# Nanobody design against phosphoribosyl-ATP pyrophosphatase

This site on bacterial phosphoribosyl-ATP pyrophosphatase poses a problem of mixed chemistry. Its helices carry a cluster of acidic side chains alongside tyrosines and basic residues, and a neighbouring loop offers backbone groups for hydrogen bonding. A binder has to cover this surface while compensating for the water it strips from charged and polar groups. The binder here is a 118-residue nanobody (VHH). All structures and outcomes below are computed predictions that have not been verified by measurement.

Target sequence: MTDAVLSRLAATIRERRAAAADTSYTRQLLDAGPKRCAKKLGEEAAETIIAALSEDDDALTGEAADLVYHLIVLLESRDIAFDDVVAKLEKRMGVSGLAEKEARKSSSGC

Starting binder: EVQLVESGGGLVQPGGSLTLSCAASGFTIRRSFMAWYRQAPGKKRELVAAIFKESDILYMDSVKGRFTISRDNAKNSVYLQMNSLRAEDTAVYYCARADGYIQNVDSWGQGTLVTVSS

In silico complex, binder last:
């Protein structure tokens, strides 16, 4: 469920490379390149921190959603798929269907 | 309930100016993504200008340099200053709220008519 939403968001951001430049904010960020995308991510991280310390739960949740958007845009500007980030996290957590399956096979003495 | 109420439309001569206002209620515009759209007779509704938080603004190419979008968080209102108006700017202008940076409109106002004619 959560993975499906983030995957759809990442796909939408990628599709915006073909959007009209004068009417797509995402297209303008991608056209501007990684430096501008990184600056916007940093600004949003600051807004998220402010919301966490001095605003309500709804405000923090909205800023966190905006932060995730800008992270995915930065990754896209460097041609890194969001799924690559998910894969790194899955490996660190040891929660991979293939990795878990292989570990059980090895433990069983095959 | 989310409501967007436009005002300030009217008849104006070419080269003239108008200021459109959009009063929002049922939500705070501070964290919202706000836009003006327009629809001329027989045409699709099209984005005119959008404002994303304080520093990020889009304008369609045909209005750049002539139109300015702004907001006043204290009044919970969005504005469109239209200068150097032309006949092709004649349309019904709609205030809109978008859900996030992907610009999916989730709320529309009723519209205000702008007519640019001698």
């Amino acid at each position: 469920m959560t993975d499906a939403v983030l995957s759809r968001l990442a796909a939408t951001i990628r599709e915006r490379r073909a959007a009209a430049a004068d009417t797509s904010y995402t297209r303008q960020l991608l056209d501007a390149g990684p430096k501008r995308c990184a600056k916007k991510l940093g600004e949003e991280a600051a807004e998220t921190i402010i919301a966490a310390l001095s605003e309500d739960d709804d405000a923090l949740t909205g800023e966190a959603a905006d932060l995730v958007y800008h992270l995915i845009v930065l990754l896209e500007s460097r041609d890194i798929a969001f799924d690559d980030v998910v894969a790194k996290l899955e490996k660190r957590m040891g929660v991979s269907g293939l990795a878990e399956k292989e570990a059980r096979k090895s433990s069983s003495g095959c | 309930e989310v409501q967007l109420v436009e005002s300030g439309g009217g008849l104006v001569q070419p080269g003239g100016s108008l200021t459109l206002s959009c009063a929002a209620s049922g939500f705070t515009i501070r964290r919202s993504f706000m836009a003006w759209y327009r629809q001329a007779p027989g045409k699709k509704r099209e984005l005119v200008a959008a404002i994303f938080k304080e520093s990020d603004i889009l304008y369609m190419d045909s209005v750049k340099g002539r139109f300015t979008i702004s907001r006043d968080n204290a009044k919970n209102s969005v504005y469109l200053q239209m200068n150097s108006l032309r006949a092709e700017d004649t349309a019904v202008y709609y205030c809109a709220r978008a859900d996030g940076y992907i610009q999916n409109v989730d709320s529309w106002g009723q519209g205000t008519l702008v007519t640019v004619s001698s």

Numbering is sequential along each chain and follows no antibody scheme. In the starting model, binder Arg30, Arg31 and Lys53 form salt bridges with the target's acids. Binder Phe52, Asp56, Leu58 and Tyr101 gather around target Tyr25, while Ile102 and Gln103 of CDR3 add hydrogen bonds involving backbone groups. Each candidate is made from the running best, initially this starting design.

1. The F33R/I102Q variant's affinity for the target is estimated to be far lower than that of the running best. Beforehand, binder Phe33 in CDR1 only grazes target Asp66, while binder Ile102 rests on target Thr12 and makes a backbone hydrogen bond to target Arg16. The variant cannot be placed reliably on the target. Making both hydrophobic side chains polar may disrupt packing, but neither edit can be blamed separately, and both are dropped.

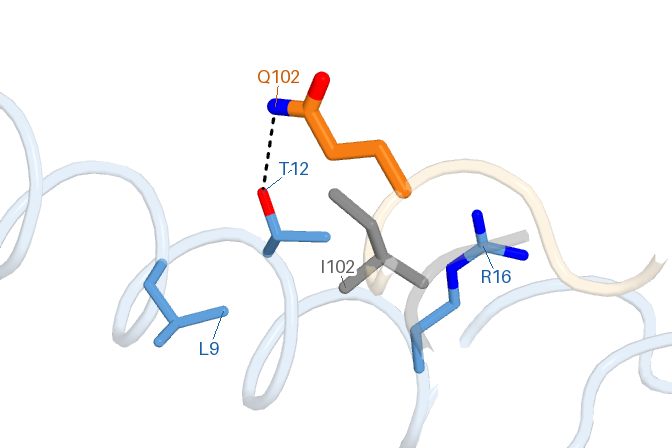
The I102Q edit beside target Leu9, Thr12 and Arg16, with the old side chain in gray, the new one in orange and target residues in blue. Each close-up shows one of several predicted models, with close polar atoms joined by dashes; the text goes by what most predictions agree on, which may be fewer bonds.

2. Introduced into this binder, I102H is predicted to be a major setback for binding. This candidate changes binder Ile102 alone, and its contacts with target Thr12 and Arg16 again give way to an uncertain binding arrangement. A flat, polar imidazole is probably a poor substitute for a branched hydrocarbon against this helix. Ile102 stays.

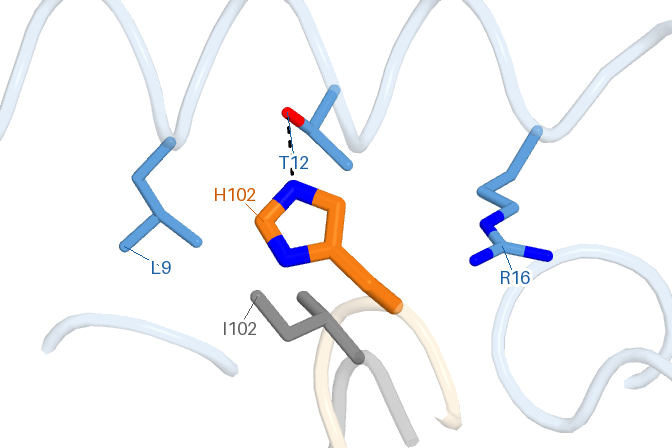
The I102H edit with target Leu9, Thr12 and Arg16.

3. Where F52G is made, the binder's modelled affinity falls sharply. Binder Phe52 in CDR2 lies against target Tyr25, whereas glycine keeps no lasting contact. Binder Leu58 also loses its contact with target Thr23, and binder Glu54 comes close to the like-charged target Glu47. Removing the ring likely leaves a gap and loosens the loop, so the edit is discarded.

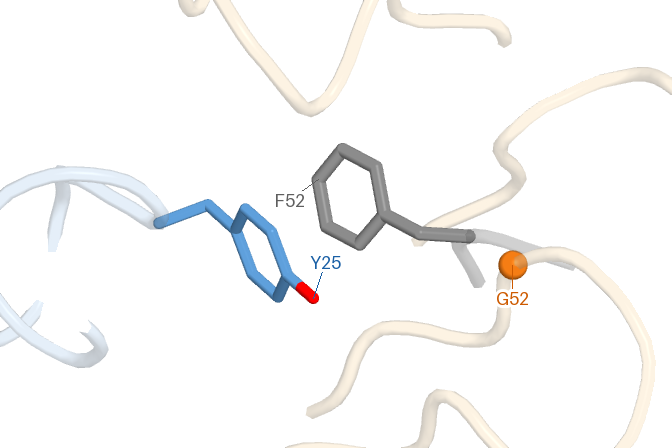
The F52G edit with target Tyr25.

4. E54L is expected to render the binder more potent at binding the target than the running best. Binder Glu54 in CDR2 has no stable partner, but leucine settles against target Glu43 and Glu47. Binder Arg31 also gains a salt bridge to target Glu47, and binder Tyr101 a hydrogen bond to target Glu44. The edit plausibly helps both by removing a negative charge from an acidic neighbourhood and by covering the methylene groups of the glutamates, which offer nonpolar surface despite their charged tips. This candidate becomes the running best.

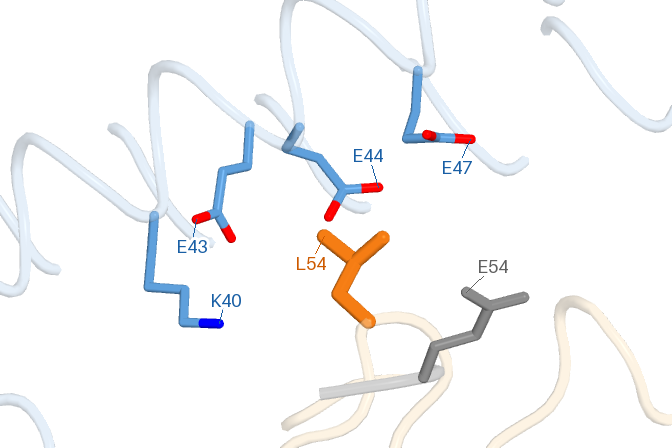
The E54L edit with target Lys40, Glu43, Glu44 and Glu47.

5. Introduced into the running best, F33W/F52L produces a predicted loss in binding. Binder Trp33 lacks the glancing contact that phenylalanine makes with target Asp66. Binder Leu52 still meets target Tyr25, but binder Leu54 parts from target Glu43, and binder Leu58 from target Gln28. Leucine may support CDR2 less well than an aromatic ring, or the bulky tryptophan may displace it. Neither edit is kept.

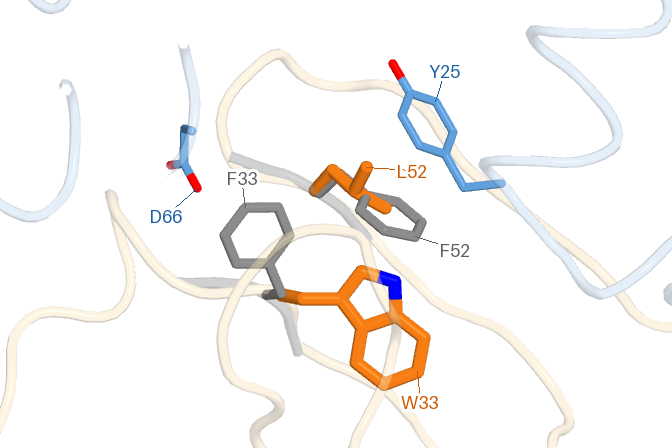
The F33W/F52L edits with target Tyr25 and Asp66.

6. The L54F/L58E variant's affinity is estimated to be far below that of the running best. Binder Leu54 normally covers target Glu43 and Glu47, and binder Leu58, also in CDR2, lies along target Thr23, Ser24, Tyr25 and Gln28. No dependable complex emerges with both replaced. Phenylalanine may be too large, or glutamate too costly to bury at a packing position. Both leucines remain.

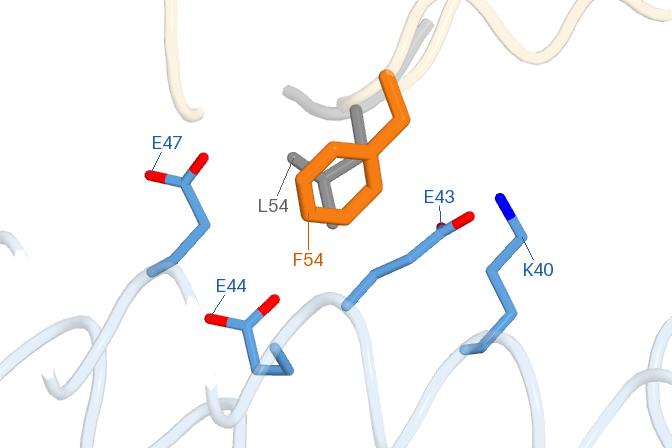
The L54F edit with target Lys40, Glu43, Glu44 and Glu47.

7. Introduced into this binder, R31Q/L58I is computed to be a roughly neutral change for binding. In CDR1, Arg31's salt bridges to target Glu47, Glu55 and Glu63 are replaced by a hydrogen bond from glutamine to Glu55. Binder Ile58 retains only target Thr23, while binder Leu54 gains contact with target Glu44. The lost salt bridges may be worth less than they appear, as often happens where water competes for charges, although compensation between the edits is also possible. The running best is unchanged.

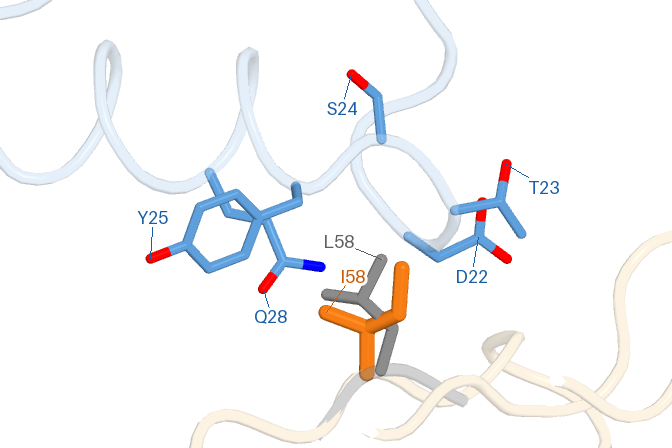
The L58I edit with target Asp22, Thr23, Ser24, Tyr25 and Gln28.

8. Where I102Y is made, the binder's predicted affinity slips. In the running best, Ile102 touches target Tyr69 and makes its backbone hydrogen bond to target Arg16. Tyrosine preserves both interactions and also reaches target Leu9, so the contacts do not explain the loss. Taken with the histidine result, this suggests that an aliphatic side chain fits here better than a ring. Ile102 is retained.

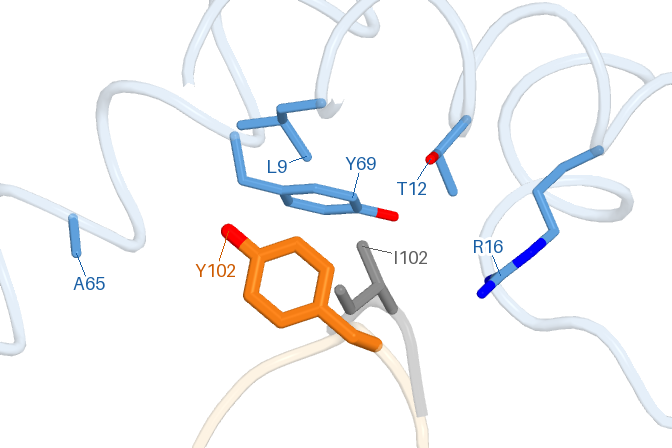
The I102Y edit with target Leu9, Thr12, Arg16, Ala65 and Tyr69.

9. F33W/Y59R is predicted to leave the binder much less potent at binding than the running best. Binder position 33 trades a faint contact with target Asp66 for one with target Tyr25. Binder position 59, in CDR2, only brushes target Asp22 as either tyrosine or arginine. Such marginal contacts do not account for so large a drop, which might instead arise from packing within the nanobody. Both edits are set aside.

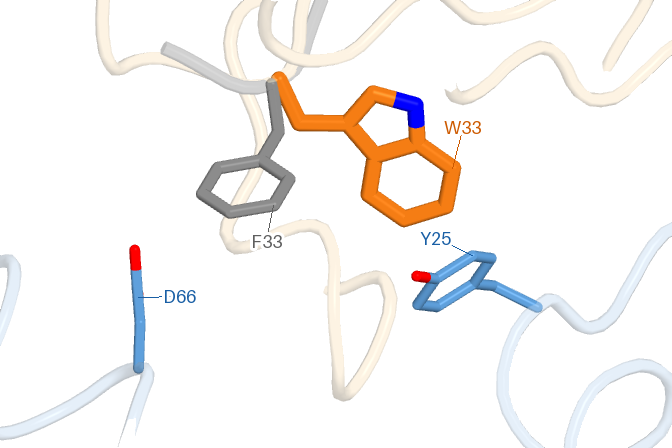
The F33W edit with target Tyr25 and Asp66.

10. Introduced into the running best, Q103T produces a loss in modelled binding. Binder Gln103 hydrogen-bonds to the backbone of target Thr23 and Tyr25, whereas threonine, probably too short to reach, holds no consistent contact. Binder Leu58 picks up target Asp22, but binder Leu54 loses target Glu43 and binder Tyr101 loses its hydrogen bond to target Glu44. Being polar is apparently not enough at this position, and Gln103 stays.

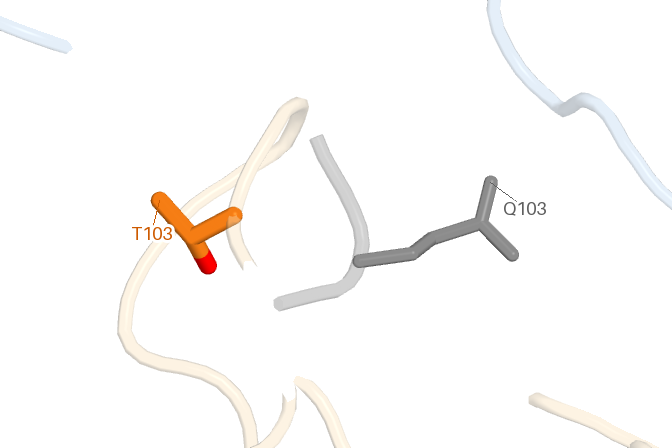
The Q103T edit, with the old binder laid onto the new pose and no target residue near enough to be drawn.

11. The K53W/N104Y variant's affinity is estimated to be much lower than that of the running best. Binder Lys53 in CDR2 forms salt bridges with target Glu44, Glu63 and Asp66, while binder Asn104 in CDR3 merely skims target Arg16. The variant has no trustworthy placement. Putting a bulky neutral ring where a positive charge sits among acids is the likelier cause, though the paired edits leave that unproven. Neither is carried forward.

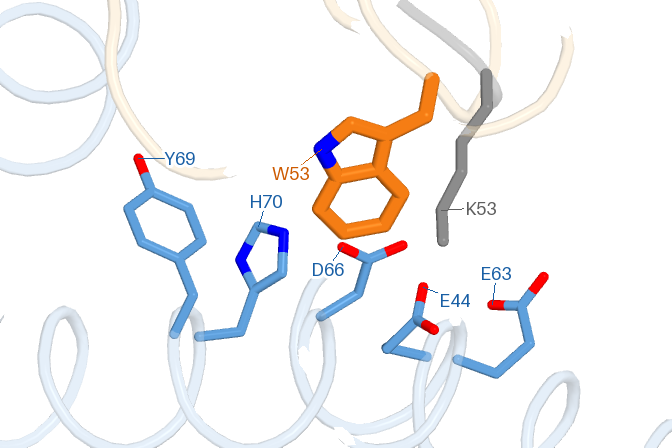
The K53W edit with target Glu44, Glu63, Asp66, Tyr69 and His70.

12. Introduced into this binder, R31K/F33Y is a predicted improvement for binding. Binder Lys31 keeps arginine's salt bridges to target Glu55 and Glu63 but gives up the one to Glu47. Binder Tyr33 has no persistent target contact, where phenylalanine grazes target Asp66, and binder Ile102 gains packing against target Leu9. A subtle reseating of the binder may be responsible, but the contacts offer no clear explanation and neither edit can take the credit alone. Both join E54L in the running best.

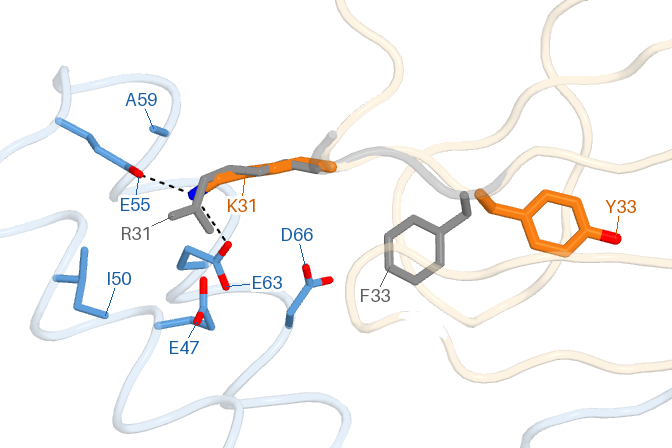
The R31K/F33Y edits with target Glu47, Ile50, Glu55, Ala59, Glu63 and Asp66.

13. Where F52Y/A98L is made, computed affinity drops steeply. Binder Tyr52 lies against target Tyr25 as phenylalanine does, and position 98 in CDR3 has no regular target contact before or after. The binder even gains interactions: Lys31 forms a salt bridge with target Glu47, Tyr33 hydrogen-bonds to target Asp66, and Asp56 presses against target Lys40. These gains leave the loss unexplained, though crowding by the added hydroxyl or the larger leucine is possible. The candidate is discarded.

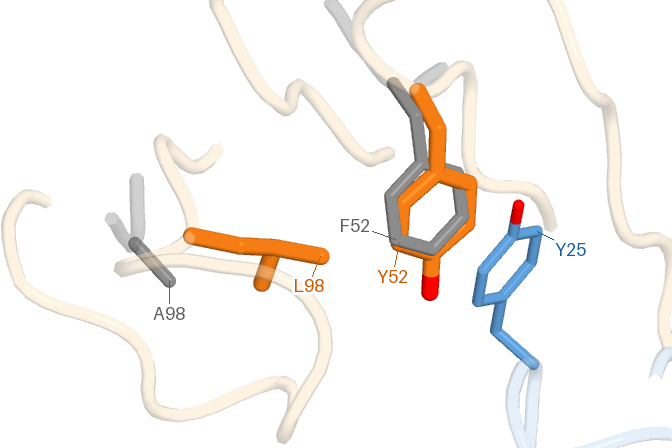
The F52Y/A98L edits with target Tyr25.

14. I29V/F52Y is expected to make the binder less potent at binding than the running best. Neither isoleucine nor valine at CDR1 position 29 steadily engages the target. Binder Tyr52 again meets target Tyr25, and binder Arg30 gains a salt bridge to target Glu47, so the contacts show no obvious penalty. Both candidates containing F52Y lose, which hints that the hydroxyl is poorly accommodated, but that edit is never tried alone. The running best stands.

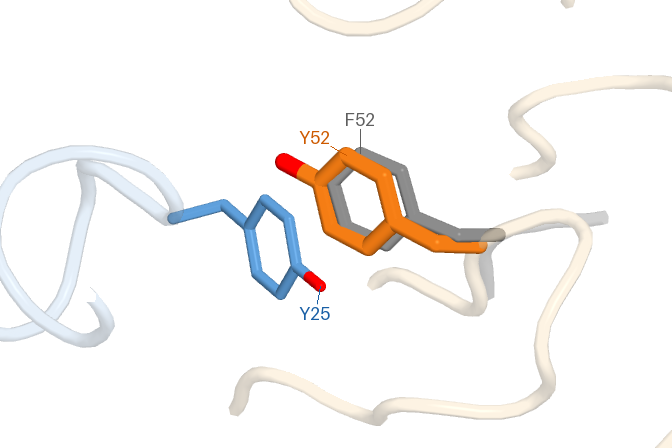
The F52Y edit with target Tyr25.

15. Introduced into the running best, D56Y/G100A produces a large predicted loss in binding. Binder Asp56 in CDR2 sits against target Tyr25, hydrogen-bonds to it, and pairs with target Arg36 and Lys40. Binder Gly100 in CDR3 lightly contacts target Asp66. The edited binder finds no convincing orientation. Tyrosine cannot replace the salt bridges, and alanine may crowd or restrict CDR3, so either could contribute. Both edits are dropped.

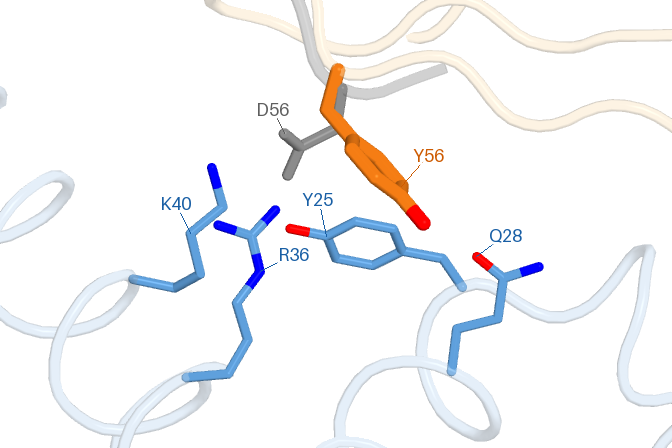
The D56Y edit, with the variant laid onto the earlier design's pose beside target Tyr25, Gln28, Arg36 and Lys40.

16. The Y101T variant's affinity is estimated to be far lower than that of the running best. Binder Tyr101 in CDR3 nestles among target Tyr25, Glu44, Asp66, Tyr69 and His70 and hydrogen-bonds to Glu44. With threonine, the complex can no longer be modelled with confidence. The small side chain has a hydroxyl too, but presumably can neither fill the space nor reach the acid. Tyr101 is kept.

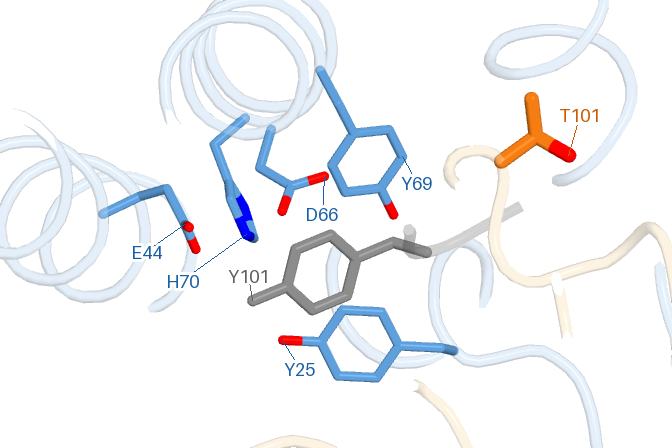
The Y101T edit, with the variant laid onto the earlier design's pose beside target Tyr25, Glu44, Asp66, Tyr69 and His70.

The best design overall is candidate 12, which carries R31K/F33Y/E54L. It is predicted to bind far better than the starting design, and its interface is modelled with confidence.

Final binder: EVQLVESGGGLVQPGGSLTLSCAASGFTIRKSYMAWYRQAPGKKRELVAAIFKLSDILYMDSVKGRFTISRDNAKNSVYLQMNSLRAEDTAVYYCARADGYIQNVDSWGQGTLVTVSS

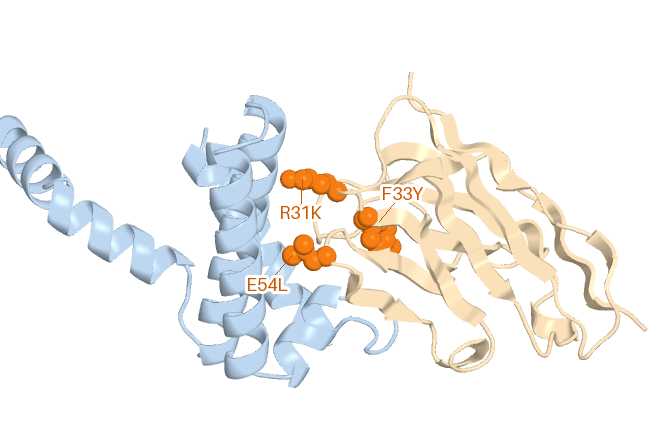
The whole final complex, with the target in pale blue, the binder in pale orange and the side chains changed by R31K/F33Y/E54L as orange spheres.

The predictions favor a binder with aromatic side chains around target Tyr25, supplied here by Phe52 and Tyr101. In CDR3 they also favor an aliphatic Ile102 against target Leu9, Thr12 and Tyr69, and a Gln103 long enough to hydrogen-bond to the target's backbone. Single edits support each of these positions, as well as the choice of leucine over glutamate at binder position 54, facing target Glu43 and Glu47.

The favored charge pattern rests on contacts and paired edits, so it is less certain. Binder Lys53 sits among target Glu44, Glu63 and Asp66, binder Arg30 and Lys31 face target Glu55, and binder Asp56 pairs with target Arg36 and Lys40. Binder positions 31 and 58 allow some latitude, since glutamine and isoleucine are tolerated together, though the best design combines Lys31 and Tyr33 with Leu58.

On the binder, the predictions argue against shrinking residues 52, 101 or 103, placing a ring at 102, or leaving an acid at 54. More tentatively, they disfavor tryptophan at 33, tyrosine at 52, an acid at 58, and bulky neutral replacements for the charges at 53 and 56. Extra contacts alone are no reason to keep an edit, since several candidates gain them and are still predicted to bind worse.